The target is a phosphopantetheine-binding protein from Clostridium.

Target sequence: MCINIYALSNLENETDGVNNRSSEKRTQEILIKLFKKILEIEKVSIRDCFYDLGGHSFKLMMLINYIEKKIKTFHLNYL

Starting binder sequence: DSEDEALLEYIRLLFALYEAVKKTGDPSMEQEAYKGAARNIRSVLESPEPSEELKKAARKMLEEMKK

Predicted starting complex, target first:
């Protein structure tokens, strides 16, 4: 099994029991931008494997940290 | 609202990332993905501003991660 945008967007929908195509497309658009930025590439298909695109443990940590930064922005706006 | 929805999407992404990494069988990457997801989901649960609906989803995700 490989880590790709299609799998991640499907796993996200599965976990809360809500299958919303609008939410799935929004998630895919976010992930496309993140994969391009973190992996430094211009084109990403939602079925391209993270590792085949040059991803590895360091790039995974960068992806996690980027998402965490977005989450922290919500907390800072509250304060 | 829209902030709640966006916040939920980001913690869902961390959970989904953990689930995907777990299936790869790489223990160090799995540990890092687990830590990242758990830390942020707990932060959401401890925050006063997220809705009860969002916190319910966050609790469910955290429970699933312990399996």
């Amino acid at each position: 099994m490989c880590i790709n945008i299609y799998a991640l967007s499907n796993l996200e929908n599965e976990t809360d029991g809500v299958n919303n195509r609008s939410s799935e497309k929004r998630t895919q658009e976010i992930l496309i931008k993140l994969f391009k930025k973190i992996l430094e590439i211009e084109k990403v298909s939602i079925r391209d494997c993270f590792y085949d695109l040059g991803g590895h443990s360091f790039k995974l940590m960068m992806l996690i940290n980027y998402i965490e930064k977005k989450i922290k922005t919500f907390h800072l706006n509250y304060l | 609202d829209s902030e709640d929805e966006a916040l939920l999407e980001y913690i869902r992404l961390l959970f989904a990332l953990y689930e995907a990494v777990k299936k790869t069988g790489d223990p160090s990457m799995e540990q890092e993905a687990y830590k990242g997801a758990a830390r942020n989901i707990r932060s959401v649960l401890e925050s006063p501003e997220p809705s009860e609906e969002l916190k319910k989803a966050a609790r469910k995700m955290l429970e699933e991660m312990k399996k």

All structures here are models, so every effect on binding is a prediction and not a measurement.

## Mutant 1

The binder mutations Glu3Ala and Phe15Asn are predicted to be strongly deleterious relative to the starting design, which remains the reference. Both lie in the first helix. Glu3 rests against target Phe74, which alanine hardly reaches, and Phe15 lies on target Thr15, whereas asparagine finds no lasting partner. Lost packing is a plausible cause, but the two contributions cannot be separated.

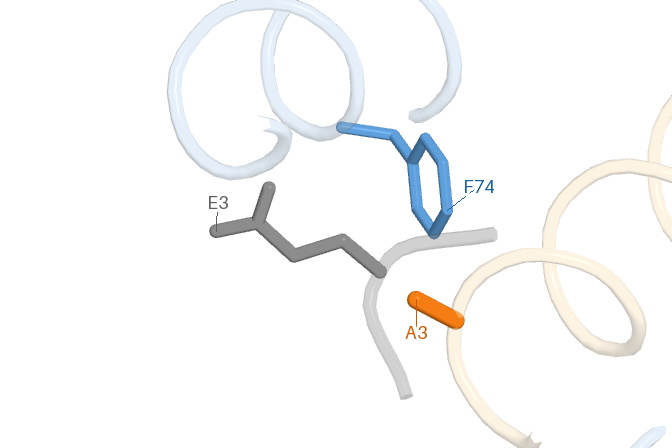
Glu3Ala beside target Phe74, with the old side chain in gray, the new one in orange and target residues in blue. Throughout, dashed lines are the polar contacts of just the one model drawn; the discussion ignores those that don't recur across predictions.

## Mutant 2

Together, Tyr10Gly, Ile11Leu and Ala16Leu are predicted to be neutral, and the reference is kept. In the first helix, Tyr10 covers target Ile30, Ile67, Lys70, Ile71 and Phe74, and glycine gives up nearly all of this. Binder position 11 only grazes target Ile71 with either side chain, while Leu16, like alanine, meets target Leu11 and Glu12. The larger leucine may offset the missing ring, although the contacts do not establish this.

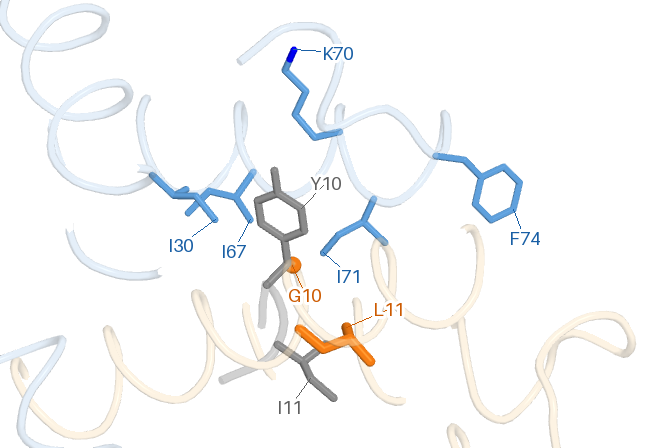
Tyr10Gly and Ile11Leu with target Ile30, Ile67, Lys70, Ile71 and Phe74.

## Mutant 3

The combination of Ala20Met, Lys23Leu and Ala33Gly ranks far lower than the reference. No reliable bound arrangement emerges, so only the old contacts can guide us: binder Ala20 sits against target Ile3, Lys23 against target Met1, and Ala33, in the second helix, just reaches target Ile64. Methionine may crowd a space suited to alanine, or the flexibility of glycine may weaken the helix.

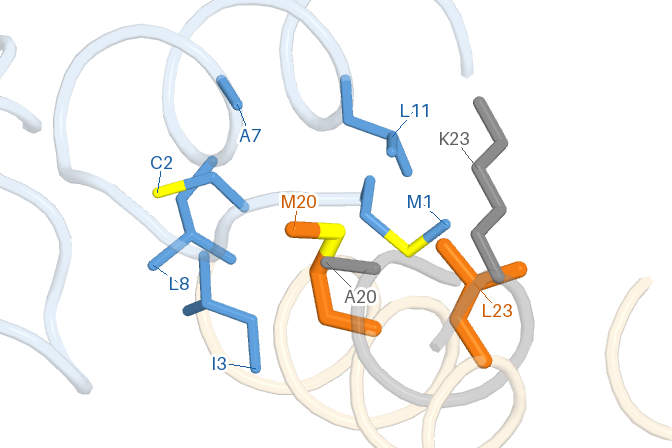
Ala20Met and Lys23Leu near target Met1, Ile3, Leu8 and Leu11.

## Mutant 4

Glu9Thr, Ile11Val and Phe15Met are computed to be highly unfavorable as a set. Binder Glu9 forms a salt bridge with target Arg26 and hydrogen bonds with target Ser23 and Thr27. Threonine, short and uncharged, replaces these with simple packing against target Arg26, Thr27 and Ile30. Binder position 11 stays marginal, and Met15 fails to hold target Thr15. Either the polar bonds or the aromatic ring could be what is missed.

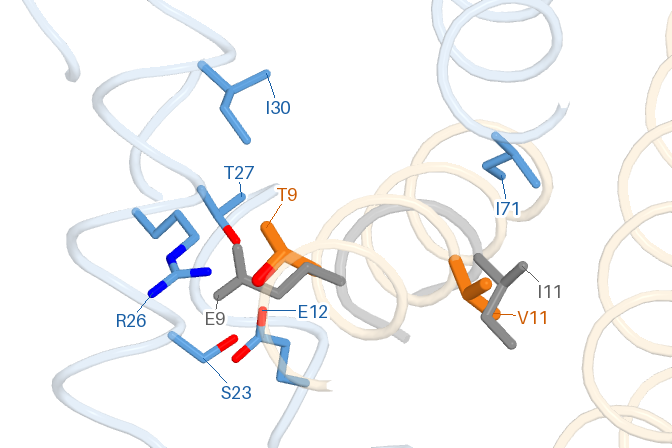
Glu9Thr and Ile11Val with target Ser23, Arg26, Thr27, Ile30 and Ile71.

## Mutant 5

With Leu7Ile and Leu17Gly, the binder ranks much lower, and it can no longer be placed on the target with confidence. In the reference, binder Leu7 touches target Ile71 and Phe74, and Leu17 nestles among target Leu8, Leu60, Leu63 and Ile64. Glycine would leave this hydrophobic hollow empty and loosen the first helix, though the altered branching at position 7 may also contribute.

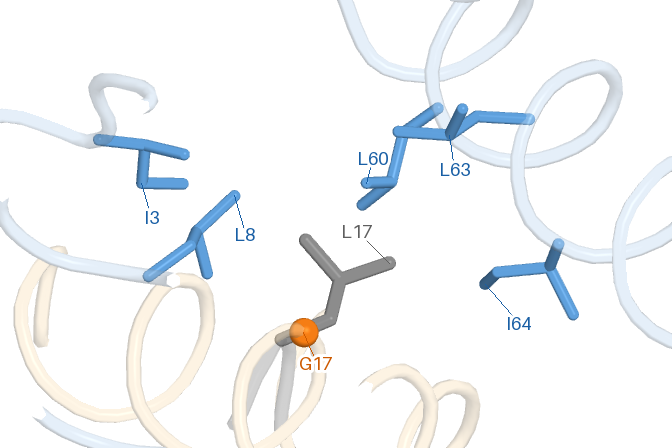
Leu17Gly, laid onto the reference pose, among target Leu8, Leu60, Leu63 and Ile64.

## Mutant 6

Leu7Val, Leu17Arg and Met29Arg are predicted to be severely deleterious, again with no dependable model of the complex. Valine shortens the side chain facing target Ile71 and Phe74. Arg17 would bring a charge into the hydrophobic hollow, and Arg29, in the second helix, another to where methionine lies on target Tyr51, Ser57 and Leu60. Burying charges without partners is costly and probably accounts for part of the decline.

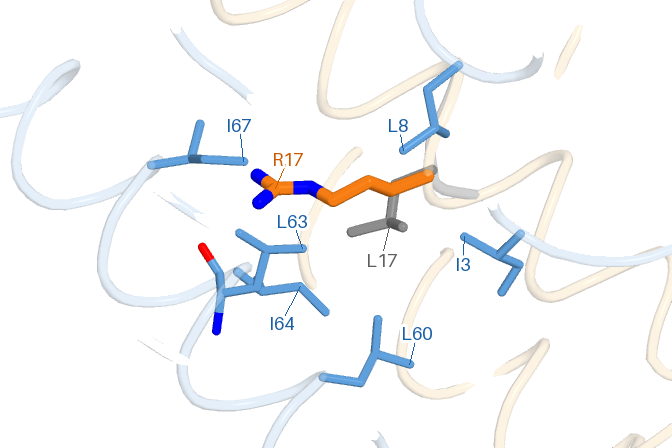
Leu17Arg, laid onto the reference pose, with target Leu8, Leu60, Leu63, Ile64 and Ile67.

## Mutant 7

The pair Ala6Lys and Arg12Lys is predicted to be neutral and is not retained. Binder Lys12 preserves the salt bridge to target Asp16 and the packing on target Glu12, and also reaches target Thr15, so either basic residue seems to serve. Binder Lys6 loses alanine's contact with target Phe74 and approaches the like charge of target Arg26, at no evident net cost.

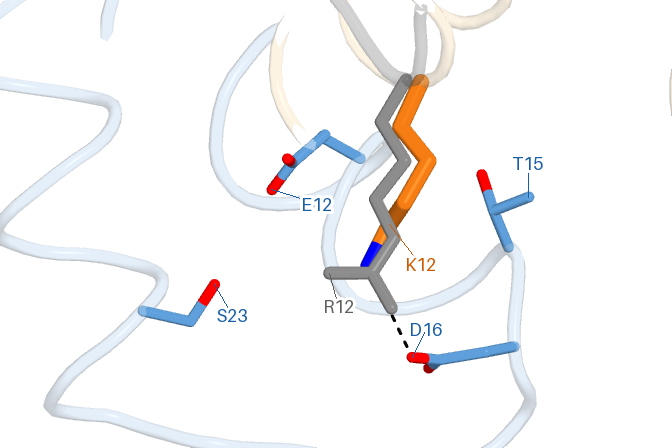
Arg12Lys with target Glu12, Thr15, Asp16 and Ser23.

## Mutant 8

Introducing Ala16Ile and Ala33Gly is computed to be very unfavorable. Binder Ile16 adds target Leu8 to alanine's partners, target Leu11 and Glu12, but binder Leu17 loses target Leu8 and Leu60. Gly33 merely brushes target Met61 instead of Ile64. Isoleucine, which branches at the β-carbon close to the backbone, may displace its neighbor. However, Ala33Gly also occurs in mutant 3 and is an equally reasonable suspect.

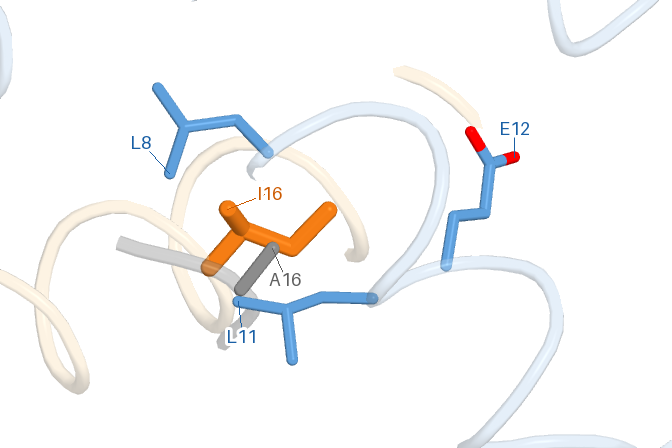
Ala16Ile with target Leu8, Leu11 and Glu12.

## Mutant 9

Asp4Glu, Lys23Ala and Gly36Val are predicted to be beneficial, and this mutant becomes the reference. In the second helix, Gly36 scarcely reaches target Ile64, whereas valine packs against both Ile64 and Glu68. Binder Leu14 also gains target Ile71. Binder position 4 has no persistent partner before or after, and Ala23 largely withdraws from target Met1. Filling the gap at position 36 is the likeliest explanation, although that mutation is not tested alone.

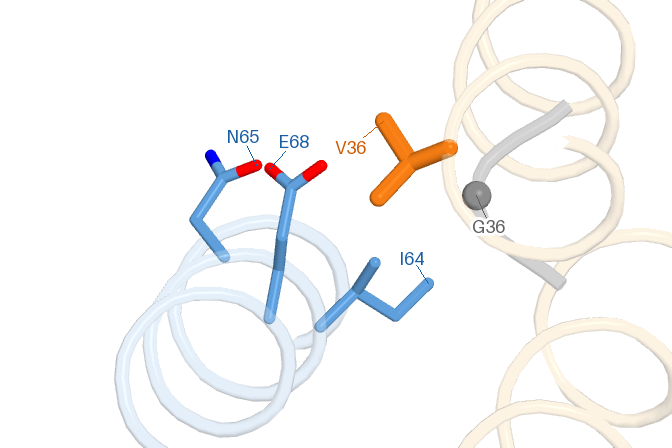
Gly36Val with target Ile64, Asn65 and Glu68.

## Mutant 10

Against the new reference, Leu17Ala with Ala33Lys ranks about equally and is set aside. The binder shifts on the target: Ala17 meets target Ile67 in place of leucine's partners, Leu8, Leu63 and Ile64. Binder Lys33 forms a salt bridge with target Glu68, where alanine had only skimmed Met61 and Ile64. The new charge pair may compensate for the lost packing, so leucine is not indispensable if the binder can settle differently.

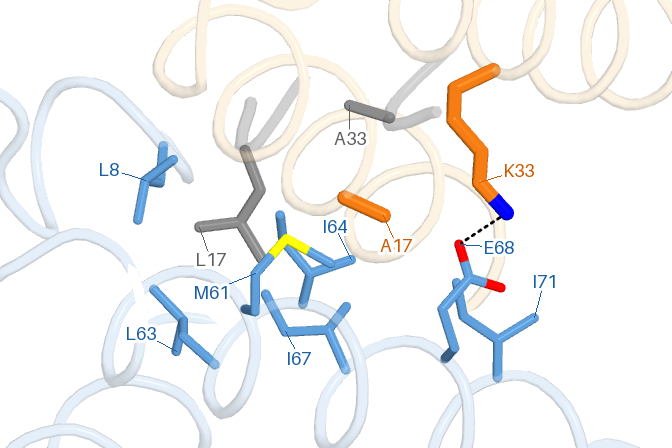
Leu17Ala and Ala33Lys with target Leu8, Leu63, Ile64, Ile67 and Glu68.

## Mutant 11

The mutant carrying Ala6Val, Ala16Val and Val21His ranks lower. Binder Val6 keeps target Phe74, and Val16 packs on target Leu8, Leu11 and Glu12, where alanine now makes only slight contact. His21, late in the first helix, extends beyond valine's partner, target Leu60, to Met61 and Ile64, with a hydrogen bond to the Met61 backbone. These gains do not explain the result. The modest helix propensity of valine, or a polar ring on a hydrophobic surface, may outweigh them.

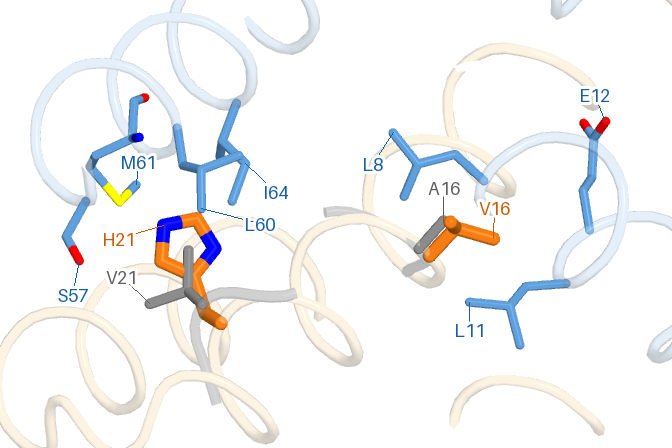
Val21His and Ala16Val with target Leu8, Leu11, Glu12, Leu60, Met61 and Ile64.

## Mutant 12

Glu9Ala, Leu17Met and Val21Ser are jointly computed to be unfavorable. Binder Met17 keeps leucine's partners and adds target Leu60, so it appears to fit. Ala9, however, cannot form the salt bridge with target Arg26, and the small, polar Ser21 lets go of target Leu60. These two losses are the more probable causes.

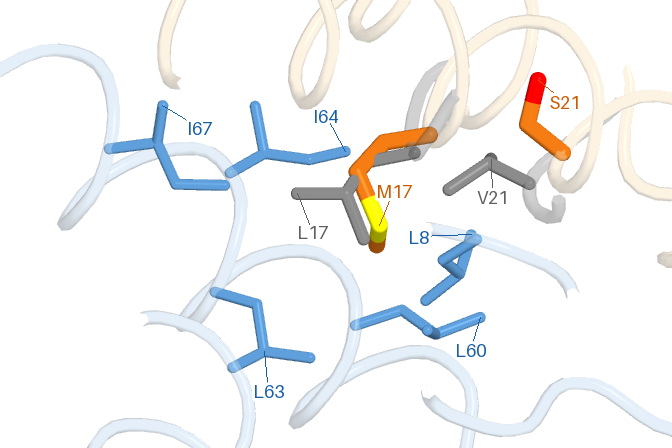
Leu17Met and Val21Ser with target Leu8, Leu60, Leu63, Ile64 and Ile67.

## Mutant 13

A strongly deleterious effect is predicted for Leu17Ile, Val21Arg and Pro50Ser. The placement of the binder becomes uncertain, leaving no new contacts to read. Isoleucine changes the shape presented to target Leu8, Leu63 and Ile64, and arginine would put a long, charged side chain where valine meets target Leu60. Binder Pro50 lies in a loop with no regular target partner, so any effect there is probably indirect.

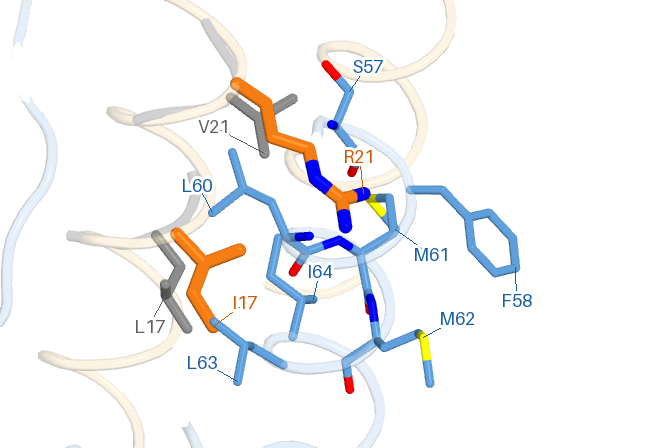
Leu17Ile and Val21Arg, laid onto the reference pose, near target Leu60, Met61, Leu63 and Ile64.

## Mutant 14

Tyr10Lys, Glu19Gln and Ser47Asn rank lower in combination. Binder Lys10 abandons most of the surface covered by tyrosine, packing on target Glu68 and Ile71 and hydrogen bonding to the Glu68 backbone, and the whole binder moves. Binder position 19 has no stable partner either way, and loop residue 47 loses only a faint contact with target Tyr78. Since glycine at position 10 is tolerated in mutant 2, the added charge may matter more than the missing ring.

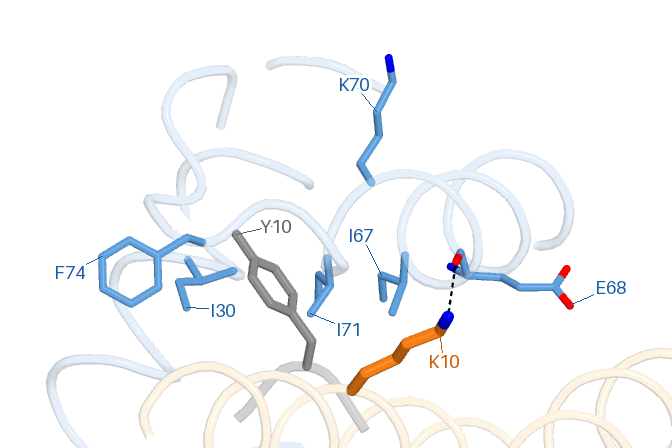
Tyr10Lys with target Ile30, Ile67, Glu68, Lys70, Ile71 and Phe74.

## Mutant 15

The set Ala6Asp, Leu7Ser and Arg39His is predicted to be deleterious. Binder Asp6 trades packing on target Phe74 for a salt bridge with target Arg26. Ser7 loses leucine's hold on target Ile71, and His39, in the second helix, loses arginine's salt bridge with target Glu68. The new charge pair apparently does not make up for what is surrendered, including hydrophobic cover at positions 6 and 7.

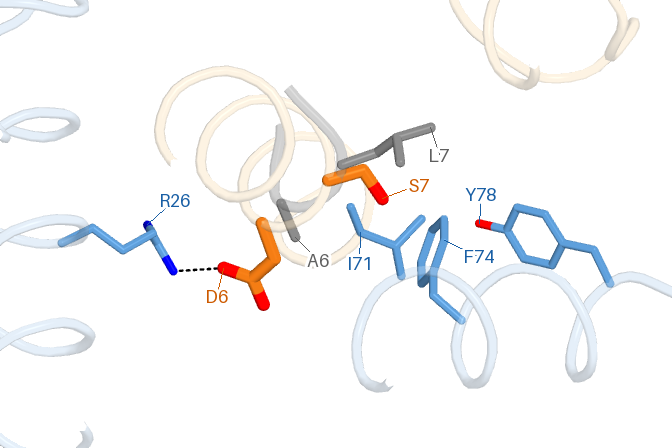
Leu7Ser and Ala6Asp with target Arg26, Ile71, Phe74 and Tyr78.

## Mutant 16

Pairing Tyr10Lys with Val21Pro ranks far lower, and no trustworthy pose is found. Lysine again replaces the ring that covers target Ile67, Ile71 and their neighbors. Proline, which lacks a backbone amide hydrogen, would disturb the first helix where valine meets target Leu60. The decline exceeds that of mutant 14, suggesting an additional penalty from proline.

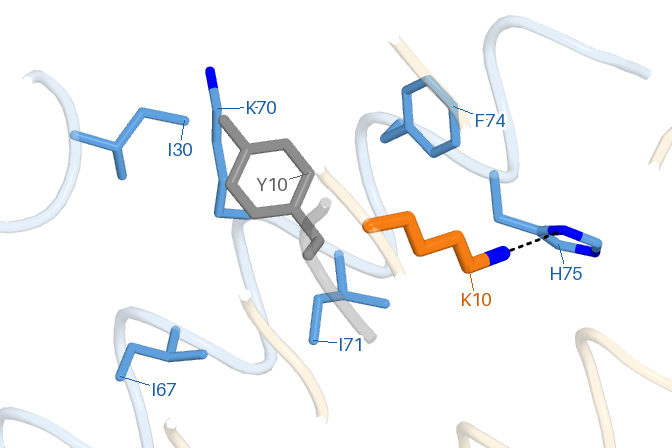
Tyr10Lys with target Ile30, Ile67, Lys70, Ile71, Phe74 and His75.

## Mutant 17

Leu14Ile and Arg39Glu are predicted to be neutral overall, leaving the reference unchanged. In the first helix, Ile14 retains target Ile64, Ile67 and Ile71 and adds Glu68. Binder Glu39 turns the salt bridge with target Glu68 into a close approach of like charges, while binder Ser43 gains a hydrogen bond to target His75. Either the salt bridge is worth little or the gains mask its loss.

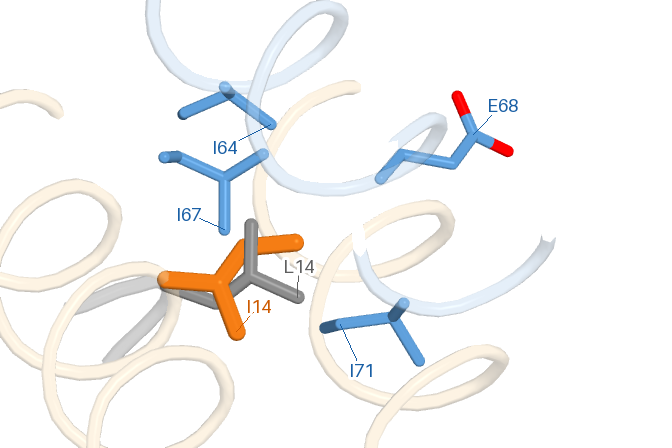
Leu14Ile with target Ile64, Ile67, Glu68 and Ile71.

## Mutant 18

Ala33Ser with Glu49Lys ranks level with the reference and is not adopted. Binder Ser33, like alanine, only skims target Ile64. In the loop, Lys49 packs on target Tyr78 and hydrogen bonds to its backbone, where glutamate makes no sustained contact. Meanwhile, binder Glu9 exchanges its salt bridge to target Arg26 for a hydrogen bond to target Thr27. These changes may cancel, or each may be minor.

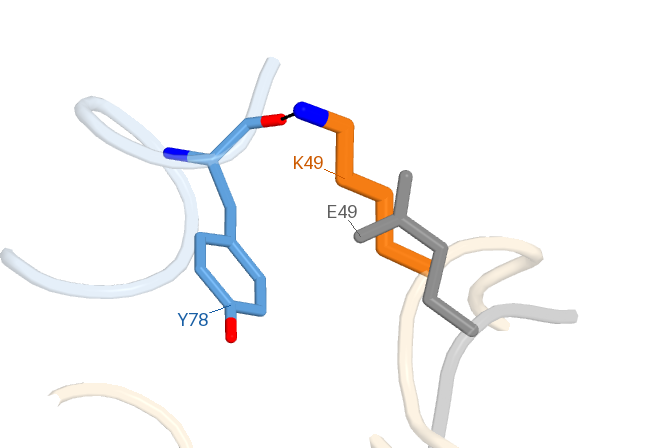
Glu49Lys beside target Tyr78.

## Mutant 19

Ala16Leu and Ser47Asn are computed to be favorable, and both are carried forward. Binder Leu16 packs against target Leu11 and Glu12, whereas alanine only grazes Leu8 and Leu11. Binder Glu9 and Leu13 also gain target Ile30. Asn47 makes only glancing contacts with target His75 and Leu79, so leucine is the more likely contributor. It suits a helix better than β-branched isoleucine or valine, and its benefit would fit the suggested compensation in mutant 2.

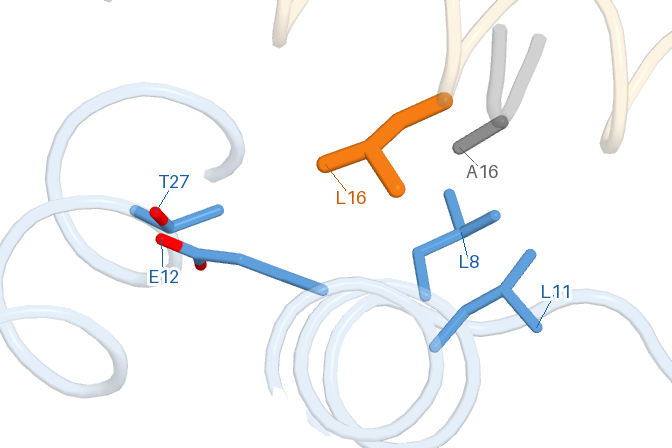
Ala16Leu with target Leu8, Leu11, Glu12 and Thr27.

## The resulting design

Mutant 19 is the best design overall. It carries Asp4Glu, Ala16Leu, Lys23Ala, Gly36Val and Ser47Asn, ranks far higher than the start, and has a confidently predicted interface.

Final binder sequence: DSEEEALLEYIRLLFLLYEAVKATGDPSMEQEAYKVAARNIRSVLENPEPSEELKKAARKMLEEMKK

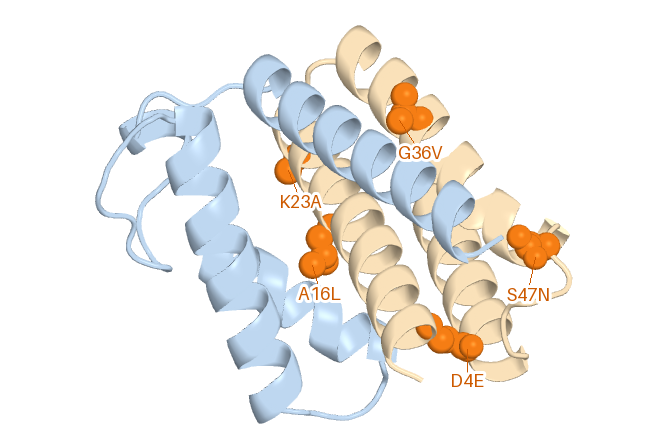
The final complex, with the target in pale blue, the binder in pale orange and side chains that differ from the start as orange spheres.

## What the target asks of a binder

The predictions favor a hydrophobic stripe along the binder's first helix, with the caution that every mutant combines several mutations. Leu13, Leu14 and Leu17 cover the patch formed by target Ile30, Leu31, Leu63, Ile64, Ile67 and Ile71. Leu7 and Tyr10 extend the stripe toward target Phe74, and Ala20 and Val21 toward target Leu60. Alongside, the models favor Phe15 against target Thr15 and Leu16 against target Leu11 and Glu12. In the second helix, Met29 and Val36 supply nonpolar packing around target Met61 and Ile64.

At the margins, the preferred design places binder Glu9 by target Arg26, a basic residue at position 12 by target Glu12 and Asp16, and binder Arg39 and Asn40 by target Glu68. Individual salt bridges appear more negotiable than the hydrophobic stripe.

The predictions argue against positive charge at binder positions 10, 17, 21 and 29, polar residues at 7 and 21, β-branched residues at 16, added bulk at 20, glycine at 17 or 33, and proline at 21. They favor filling gaps with nonpolar side chains of suitable shape while preserving the helices that present them.